Side-chain recognition between a nanobody and a DNA polymerase

The target is a bacterial DNA-directed DNA polymerase, or possibly one domain of it: MIYIVHGDDISKSRILIQNQQKKLNIESRIEIDITNVTPEEIYEKSHSNDLFNNPPFMVLNITSAGKTNMDKYIEMLEKAPIATTIIILSGKSLPQTNIFIKNAERLKARINANEMVPQSNIFAFVDAVFYRQREKAYSELSKLLKDQVSSFEILSMFFYGLRTLSSAKFSSASFSKLHNFVKRKALSQANLFTENQIKEIFEELRIIDMKSKLSEISEELLIPMAIEKVLNS

The starting binder is a nanobody of 119 residues: QVQLVESGGGLVQAGGSLRLSCAASGSISEILISGWYRQAPGKQRELVATIDDGGSTYYADSVKGRFTISRDNAKNTVYLQMNSLKPEDTAVYYCRHLIQKGDEGLFYWGQGTQVTVSS

Here is the predicted structure of the unmutated complex.
């Protein structure tokens, strides 16, 4: 059975592949980038059951295929045994003129398109923290967590925000190289902190960062602790 | 339009090595954070490693000392060197960038690349 799974929401595409593999009770899969394989190798792998006579589960990644002639690849895919599962995967939205889409009926393929929805803006969170807006900071944190942004990525952006407002506060040479939107916000935020508060916040966040790397703080508490260190300084 | 493409995955025996690459293309002002995530069958996606624009890194405990993240800003590319691979490292590996686009900081994901470590 052949599936064409495409679109820029790769996480959703990968979940579909994982769910199909689990449904078929297949513990391993063959994942191949099409630029690294010949049509003949696809044919060979699609016909090669494992030592227990289980049919293959294959993911053929075509994202990087470019303008290479795919006619022979289509021919080999058409010859795949019905028991073999082949997922033709693209990280791009495929137009109707794409050779795999045009040949989907010939391949008896099912098509799934997964397109991204808008993601949370991490700068909305960082600005809420350094404008000392407690309620908004936690509201924006909730959005980031629902979008599965890791606590370590969020913590890195605390250091980014702190370096940025420090460059404004201390008039460093690096400040002049920032984008105009960043400069304007950094100047406004810097007015809410003294030099000593900035230094204290750096030290407190460094301790939190060190403890997180030593697994001494739970990930659920990491960011709330960082927020309160900024807000209570 | 920003797109991230992983490469370098595959099948390797336990104790072996792989190097993953993730190239970013499209309208990119600046990459603020680069990272690698992985998802094993039936498990939640987990953070593997991050590197920020200043070169500060984070590693999950399960990969410390075995994996090394690096970035090449001129090529908009992040790498994951994976050494001393174990069957437990079997997963789909995703790159992820936090990219500044004007006044917004937005996360972009790669398509994922399969890493399979056999006993």
């Amino acid at each position: 059975m052949i599936y064409i799974v495409h679109g820029d929401d790769i996480s959703k595409s990968r979940i579909l592949i994982q769910n199909q593999q689990k449904k078929l009770n297949i513990e391993s899969r063959i994942e191949i980038d099409i630029t690294n394989v010949t049509p003949e190798e696809i044919y060979e792998k699609s016909h090669s059951n494992d030592l227990f006579n289980n049919p293959p589960f294959m993911v053929l990644n075509i994202t990087s295929a470019g303008k290479t002639n795919m006619d022979k690849y289509i021919e080999m895919l058409e010859k795949a045994p019905i028991a073999t599962t082949i997922i033709i995967l693209s990280g791009k939205s495929l137009p109707q003129t794409n050779i795999f889409i045009k040949n989907a009926e010939r391949l008896k393929a099912r098509i799934n398109a997964n397109e991204m929805v808008p993601q949370s803006n991490i700068f909305a969170f960082v600005d809420a923290v350094f404008y000392r807006q407690r309620e908004k900071a936690y509201s924006e944190l909730s959005k980031l967590l629902k979008d599965q942004v890791s606590s370590f990525e969020i913590l890195s952006m605390f250091f980014y925000g702190l370096r940025t407002l420090s460059s404004a506060k201390f008039s460093s040479a690096s400040f002049s190289k920032l984008h105009n939107f960043v400069k304007r916000k950094a100047l406004s935020q810097a007015n809410l902190f003294t030099e000593n508060q900035i230094k204290e916040i750096f030290e407190e966040l460094r301790i939190i960062d060190m403890k997180s790397k030593l697994s001494e703080i739970s990930e659920e508490l990491l960011i709330p602790m960082a927020i309160e260190k900024v807000l209570n300084s | 339009q920003v797109q991230l493409v992983e490469s370098g995955g595959g099948l390797v025996q336990a104790g072996g090595s792989l190097r993953l690459s993730c190239a970013a293309s499209g309208s990119i002002s600046e990459i603020l954070i680069s990272g690698w995530y992985r998802q094993a069958p039936g498990k939640q996606r987990e953070l593997v490693a991050t590197i920020d624009d200043g070169g500060s890194t984070y590693y999950a405990d399960s990969v410390k000392g075995r994996f090394t993240i690096s970035r090449d800003n001129a090529k908009n590319t992040v790498y994951l060197q994976m050494n001393s691979l174990k069957p437990e490292d079997t997963a789909v590996y995703y790159c992820r960038h936090l990219i500044q686009k004007g006044d917004e900081g937005l996360f972009y994901w790669g398509q994922g690349t399969q890493v399979t470590v056999s006993s």

The site combines helices and loops of the target. It offers nonpolar and aromatic side chains (Ile122, Phe123, Val149, Phe152, Met157, Tyr160, Phe181), the charged Glu153 and Arg163, and a polar loop from Gln119 to Asn121. The nanobody meets it with its three binding loops, CDR1 to CDR3, and part of its framework. Residues are numbered sequentially along each chain, without an antibody numbering scheme.

Every structure here, and every gain, loss or lack of change in binding, is computed rather than measured. Each mutant is made from and compared with the working design, the best found up to that point.

1. The first mutant combines I33L, Q100M and E104S. Binder Ile33 in CDR1 rests against target Glu153 and Met157, while Gln100 and Glu104 in CDR3 touch target Phe123 and Asn121, respectively. Relative to the starting design, the substitutions strengthen the predicted association, and all three are kept. Leu33 lies against target Glu153 and Ser156, Met100 adds target Val182, and Ser104 only grazes the surface. Methionine plausibly suits its nonpolar surroundings better than glutamine, although the credit cannot be divided.

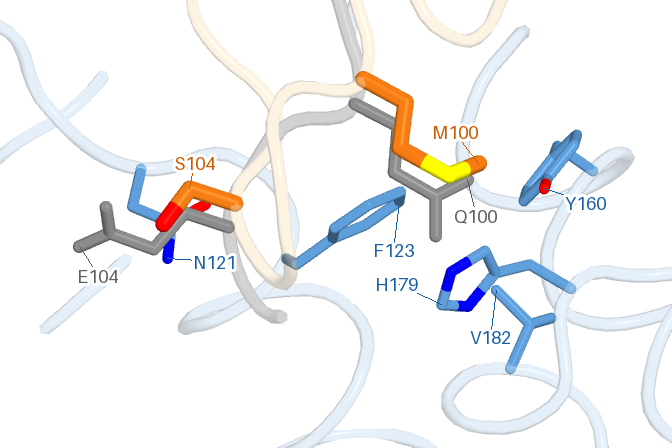
Q100M and E104S near target Asn121, Phe123 and Val182, with old side chains in gray, new ones in orange and target residues in blue. Dashes in these pictures mark polar contacts in a single prediction; some don't hold up in repeat predictions, and the text doesn't count them.

2. D103Y and F107H both alter CDR3. Binder Asp103 touches target Phe181, and Phe107 sits against target Ile122, Val149 and Glu153. With this pair, the binder is expected to bind less tightly, so neither is kept. Tyr103 still meets Phe181. His107 retains the backbone hydrogen bond to target Gln119 but packs only against Val149, and several framework contacts disappear. The smaller, more polar ring may cover this patch poorly, though Tyr103 could also contribute.

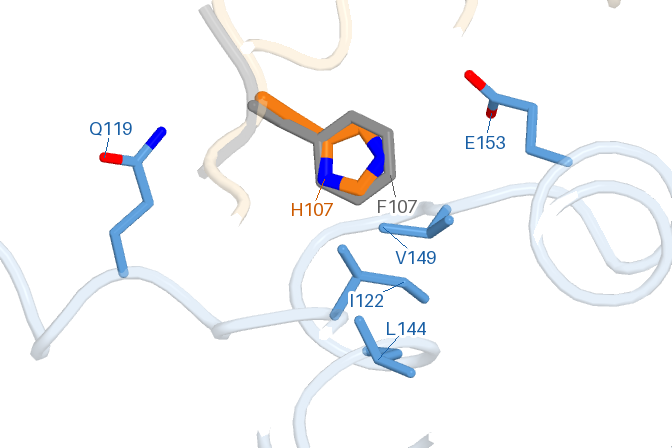
F107H beside target Gln119, Ile122, Val149 and Glu153.

3. S56E places an acid in CDR2, where serine just brushes target Lys213. The predicted effect on binding is neutral, and serine stays. Glu56 finds no lasting partner, suggesting that a nearby opposite charge is not enough to secure a salt bridge.

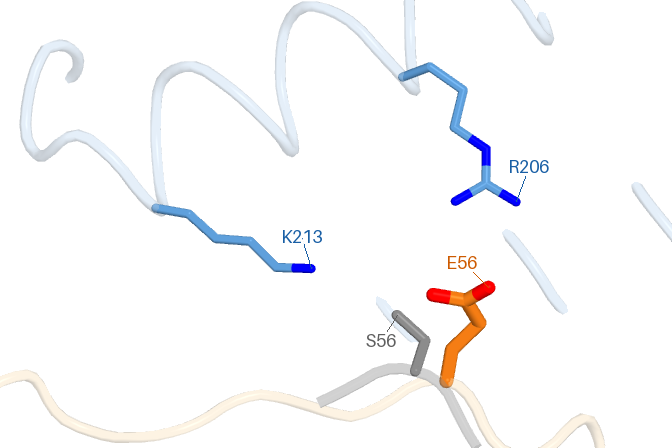
S56E with target Arg206 and Lys213.

4. L98E accompanies D103Y in CDR3. Binder Leu98 lies against target Ile122 and Met157, and Asp103 against target Phe181. Swapping in both gives a far weaker predicted binder, which is set aside. No reliable bound arrangement emerges. Because Tyr103 still allows one in mutant 2, suspicion falls on Glu98, whose charge would be costly to bury against nonpolar side chains.

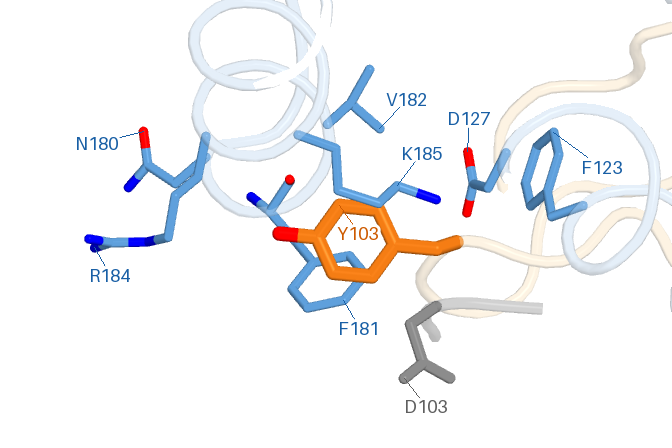
D103Y, overlaid on the working design's pose, near target Phe181, Val182 and Arg184.

5. T50I and D103E change a CDR2 threonine that scarcely reaches target Glu153 and the CDR3 aspartate beside target Phe181. This mutant is modelled as a better binder than the working design and replaces it. Ile50 packs against target Phe152 and Glu153, while Glu103 keeps Phe181 and forms a salt bridge with target Arg184. Added nonpolar surface and the longer reach of glutamate may both help.

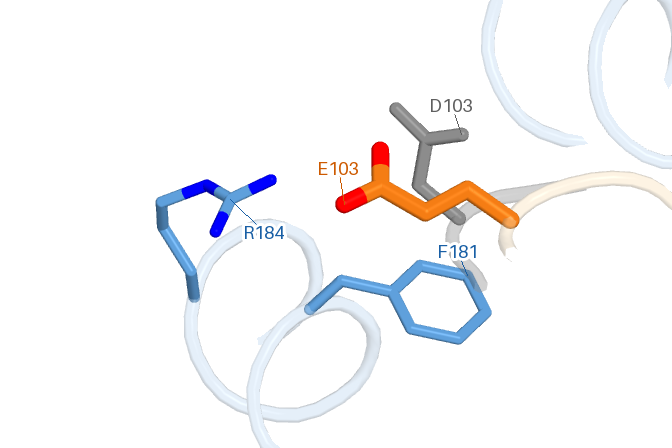
D103E with target Phe181 and Arg184.

6. L33Y is paired with G105P. Binder Leu33 touches target Glu153 and Ser156, and the backbone of Gly105 in CDR3 hydrogen-bonds to target Asn121 and Ile122. The computed consequence for complex formation is a large loss, and the pair is dropped. The mutant cannot be placed on the target with confidence. Proline lacks an amide hydrogen and restricts the backbone, so it may disrupt those bonds, but the bulk of Tyr33 could matter too.

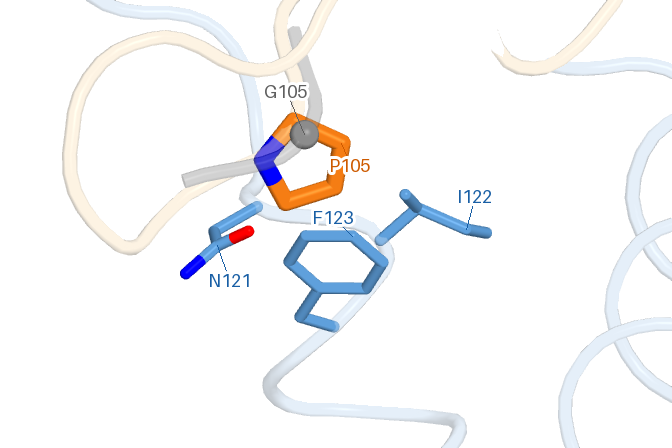
G105P, overlaid on the working design's pose, beside target Asn121, Ile122 and Phe123.

7. G54A adds a methyl group at a CDR2 position with no stable target contact. Relative to the working design, it does not appreciably alter the predicted association and is not adopted. Ala54 skims target Arg163, probably too lightly to matter.

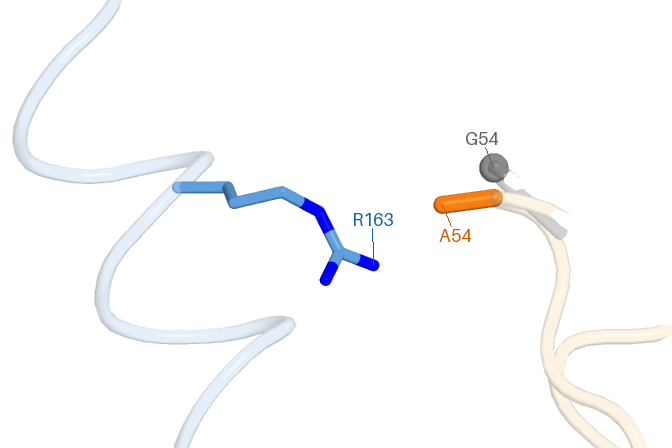
G54A near target Arg163.

8. I28F enlarges a CDR1 residue that lies clear of the target. With it, the binder is expected to bind about as tightly, and isoleucine remains. Phe28 also makes no steady contact, so its ring apparently has nothing on the target to cover.

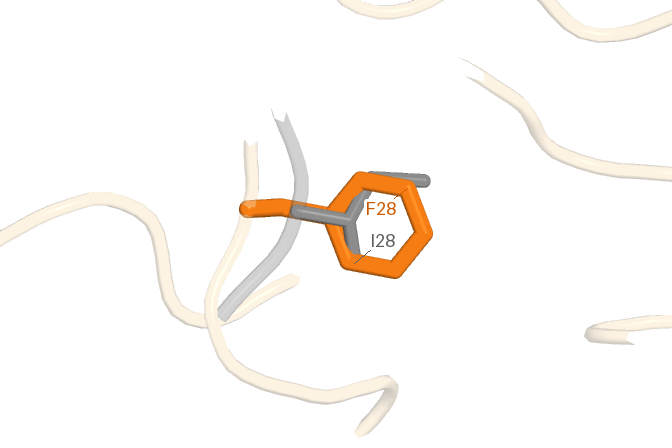
I28F, with no target residue close enough to draw.

9. E103I replaces the CDR3 glutamate that touches target Phe181 and pairs with target Arg184. The predicted outlook for binding is negative, so glutamate stays. Ile103 preserves the contact with Phe181 but loses the salt bridge. This single substitution suggests that the charge pair supplies something that nonpolar packing does not replace.

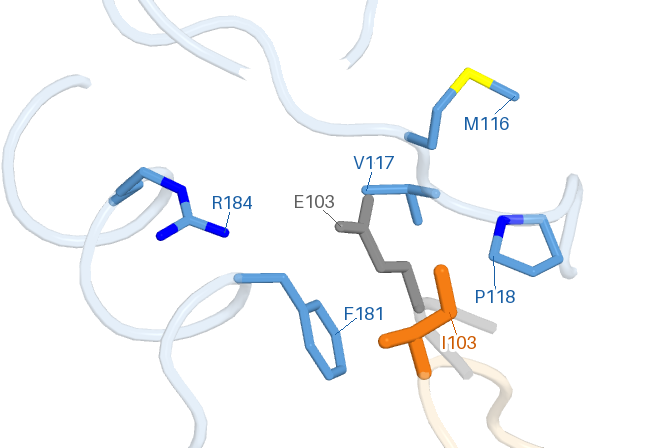
E103I with target Pro118, Phe181 and Arg184.

10. K101V removes a positive charge from a CDR3 position without a regular target partner. Swap in valine and the binder is predicted to behave much like the working design, which keeps its lysine. Val101 likewise stays out of contact, the likely reason for the indifference.

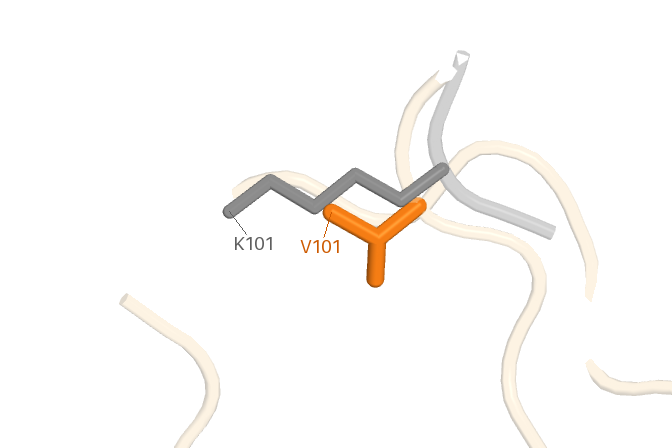
K101V, with no target residue within drawing distance.

11. L98S puts a small polar residue in place of the CDR3 leucine that meets target Ile122 and Met157. The mutant is computed to be about as good a binder as the working design and is not carried forward. Ser98 only grazes Ile122, which implies that leucine's contacts bring little net benefit.

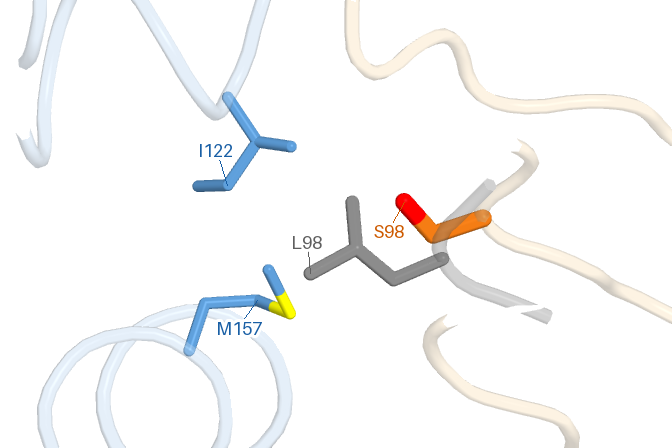
L98S beside target Ile122 and Met157.

12. L98V exchanges the same leucine, against target Ile122 and Met157, for a shorter, beta-branched residue. The predicted consequence for complex formation is a gain, and valine enters the working design. Val98 packs against Met157 alone, but binder Leu33 now reaches Met157 too, and binder Phe107 trades target Glu153 for Leu144. Valine may let its neighbors settle while retaining nonpolar contact that serine lacks.

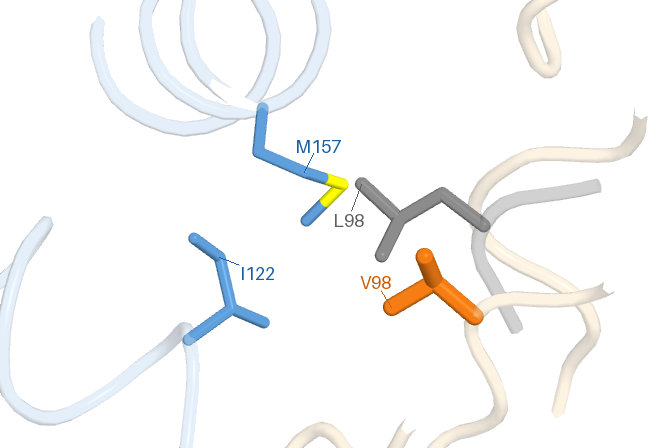
L98V beside target Ile122 and Met157.

13. I50T comes with R96I. Binder Ile50 touches target Phe152 and Glu153, and Arg96 in CDR3 forms a salt bridge with that same glutamate. Relative to the working design, the pair greatly weakens the predicted association and is discarded. No trustworthy model of the complex results. Earlier designs dock with Thr50, so the likelier cause is the loss of the countercharge to Glu153.

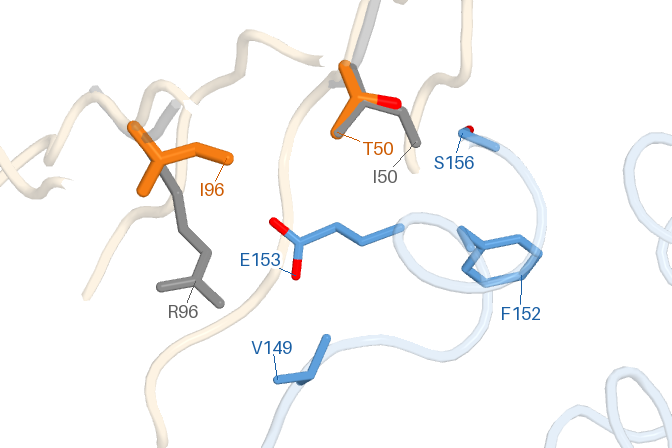
I50T and R96I, overlaid on the working design's pose, near target Phe152, Glu153 and Ser156.

14. L32F and L33Y in CDR1 join F107L in CDR3. Binder Leu32 touches target Phe123, Met157 and Tyr160; Leu33 touches target Glu153, Ser156 and Met157; and Phe107 covers target Ile122, Leu144 and Val149. With these substitutions, the binder is expected to bind far less tightly, and none is kept. Phe32 retains its partners, Tyr33 leaves Glu153 and hydrogen-bonds to the Ser156 backbone, and Leu107 gives up Leu144 for target Ser120 and Asn121. Hydrogen bonds to target Lys213 and Ser215 vanish, hinting that the reshaped side chains shift the whole binder unfavorably.

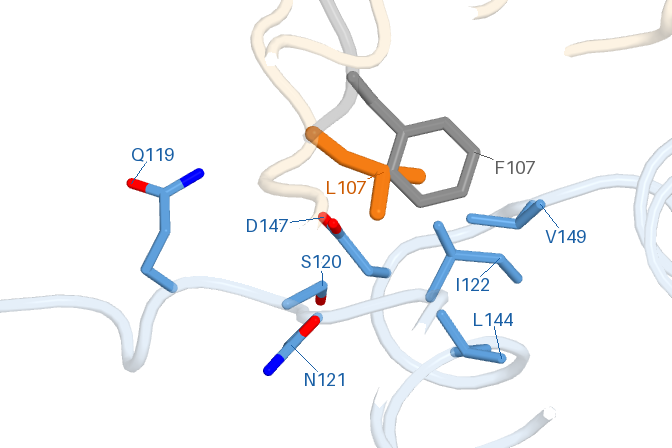
F107L among target Ser120, Asn121, Ile122, Leu144 and Val149.

15. V98G and G105D alter the binder valine on target Met157 and the glycine bonded to target Asn121 and Ile122. The computed binding outlook is strongly negative, and the working design stands. Gly98 has no lasting contact, while Asp105 touches target Phe123 but loses glycine's backbone bonds. Together with mutant 6, this suggests that position 105 has little room for a side chain, although neither mutant isolates it.

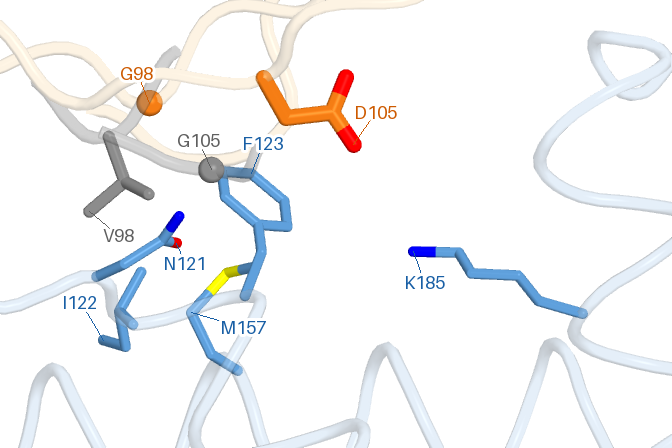
V98G and G105D near target Asn121, Ile122, Phe123 and Met157.

16. L32R, D52V and L106F change one residue in each binding loop. Leu32 lies on target Phe123, Met157 and Tyr160, Asp52 pairs with target Arg163, and Leu106 touches target Asn121. Swapping these in leaves a much weaker predicted binder, which is not retained. Arg32 adds a hydrogen bond to Tyr160, Val52 meets target Ser156, and Phe106 extends to target Gln119 and Ser120. However, the salt bridges from binder Asp52 and Asp53 to Arg163 are gone. Removing an acid while adding a positive charge probably suits this region poorly.

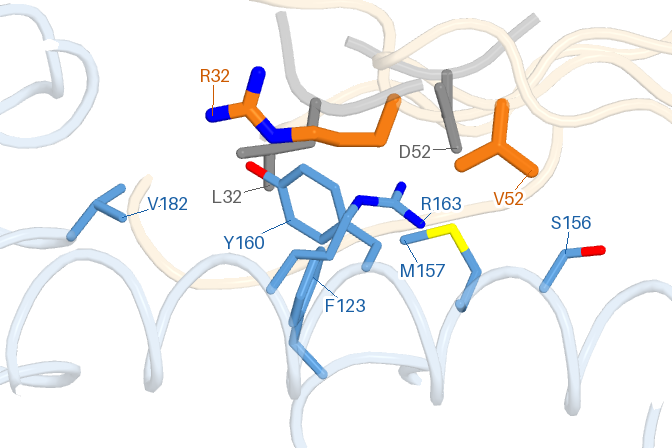
L32R and D52V with target Phe123, Ser156, Tyr160 and Arg163.

17. L32M, Y58E and Y108L replace the CDR1 leucine on target Phe123, Met157 and Tyr160, a CDR2 tyrosine on target Phe152, and a CDR3 tyrosine that brushes target Gln119. The mutant is modelled as a far worse binder than the working design and is rejected. Met32 and Leu108 keep similar contacts. Glu58 leaves Phe152 and pairs with target Lys213, but lies near target Asp209, and hydrogen bonds to target Lys213 and Ser215 disappear. Lost aromatic packing and charge repulsion may outweigh the new salt bridge, though the other substitutions are not cleared.

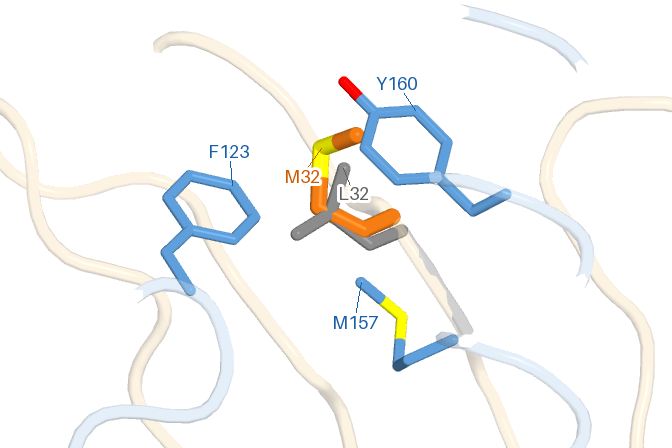
L32M against target Phe123, Met157 and Tyr160.

The best design overall is mutant 12, which carries I33L, T50I, L98V, Q100M, D103E and E104S. It is predicted to bind far better than the starting nanobody, and its interface is modelled with confidence.

Its sequence is: QVQLVESGGGLVQAGGSLRLSCAASGSISEILLSGWYRQAPGKQRELVAIIDDGGSTYYADSVKGRFTISRDNAKNTVYLQMNSLKPEDTAVYYCRHVIMKGESGLFYWGQGTQVTVSS

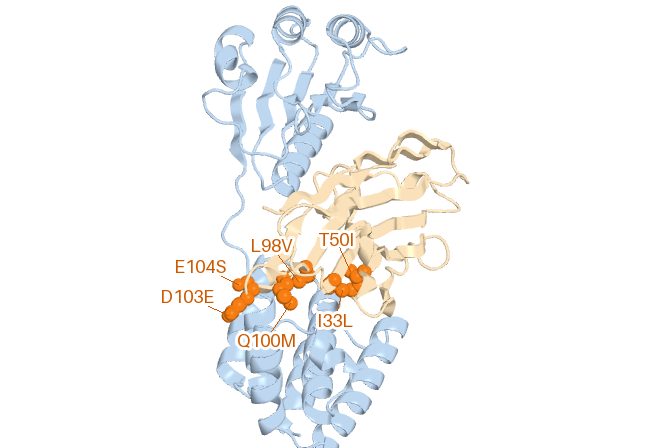
The final complex, with the target in pale blue, the binder in pale orange and the side chains that differ from the start as orange spheres.

For this target, the predictions favor closely fitted nonpolar packing supported by specific charge pairs. On the binder, that means Leu32, Leu33 and a compact Val98 around target Met157, Met100 against target Phe123, Ile50 and Tyr58 on target Phe152, and Phe107 over target Ile122, Leu144 and Val149. The favored charges are binder Arg96 opposite target Glu153, Asp52 and Asp53 opposite target Arg163, and Glu103 opposite target Arg184. Binder Gly105 supplies backbone bonds to target Asn121 and Ile122. Only the preferences at positions 98 and 103 rest on single substitutions.

The predictions disfavor designs that break these salt bridges, replace Gly105 or Phe107, put tyrosine at binder position 33, or bring an acid to position 58 or 98, even when new contacts appear. The substitutions tried at the peripheral binder positions 28, 54, 56 and 101 make little predicted difference.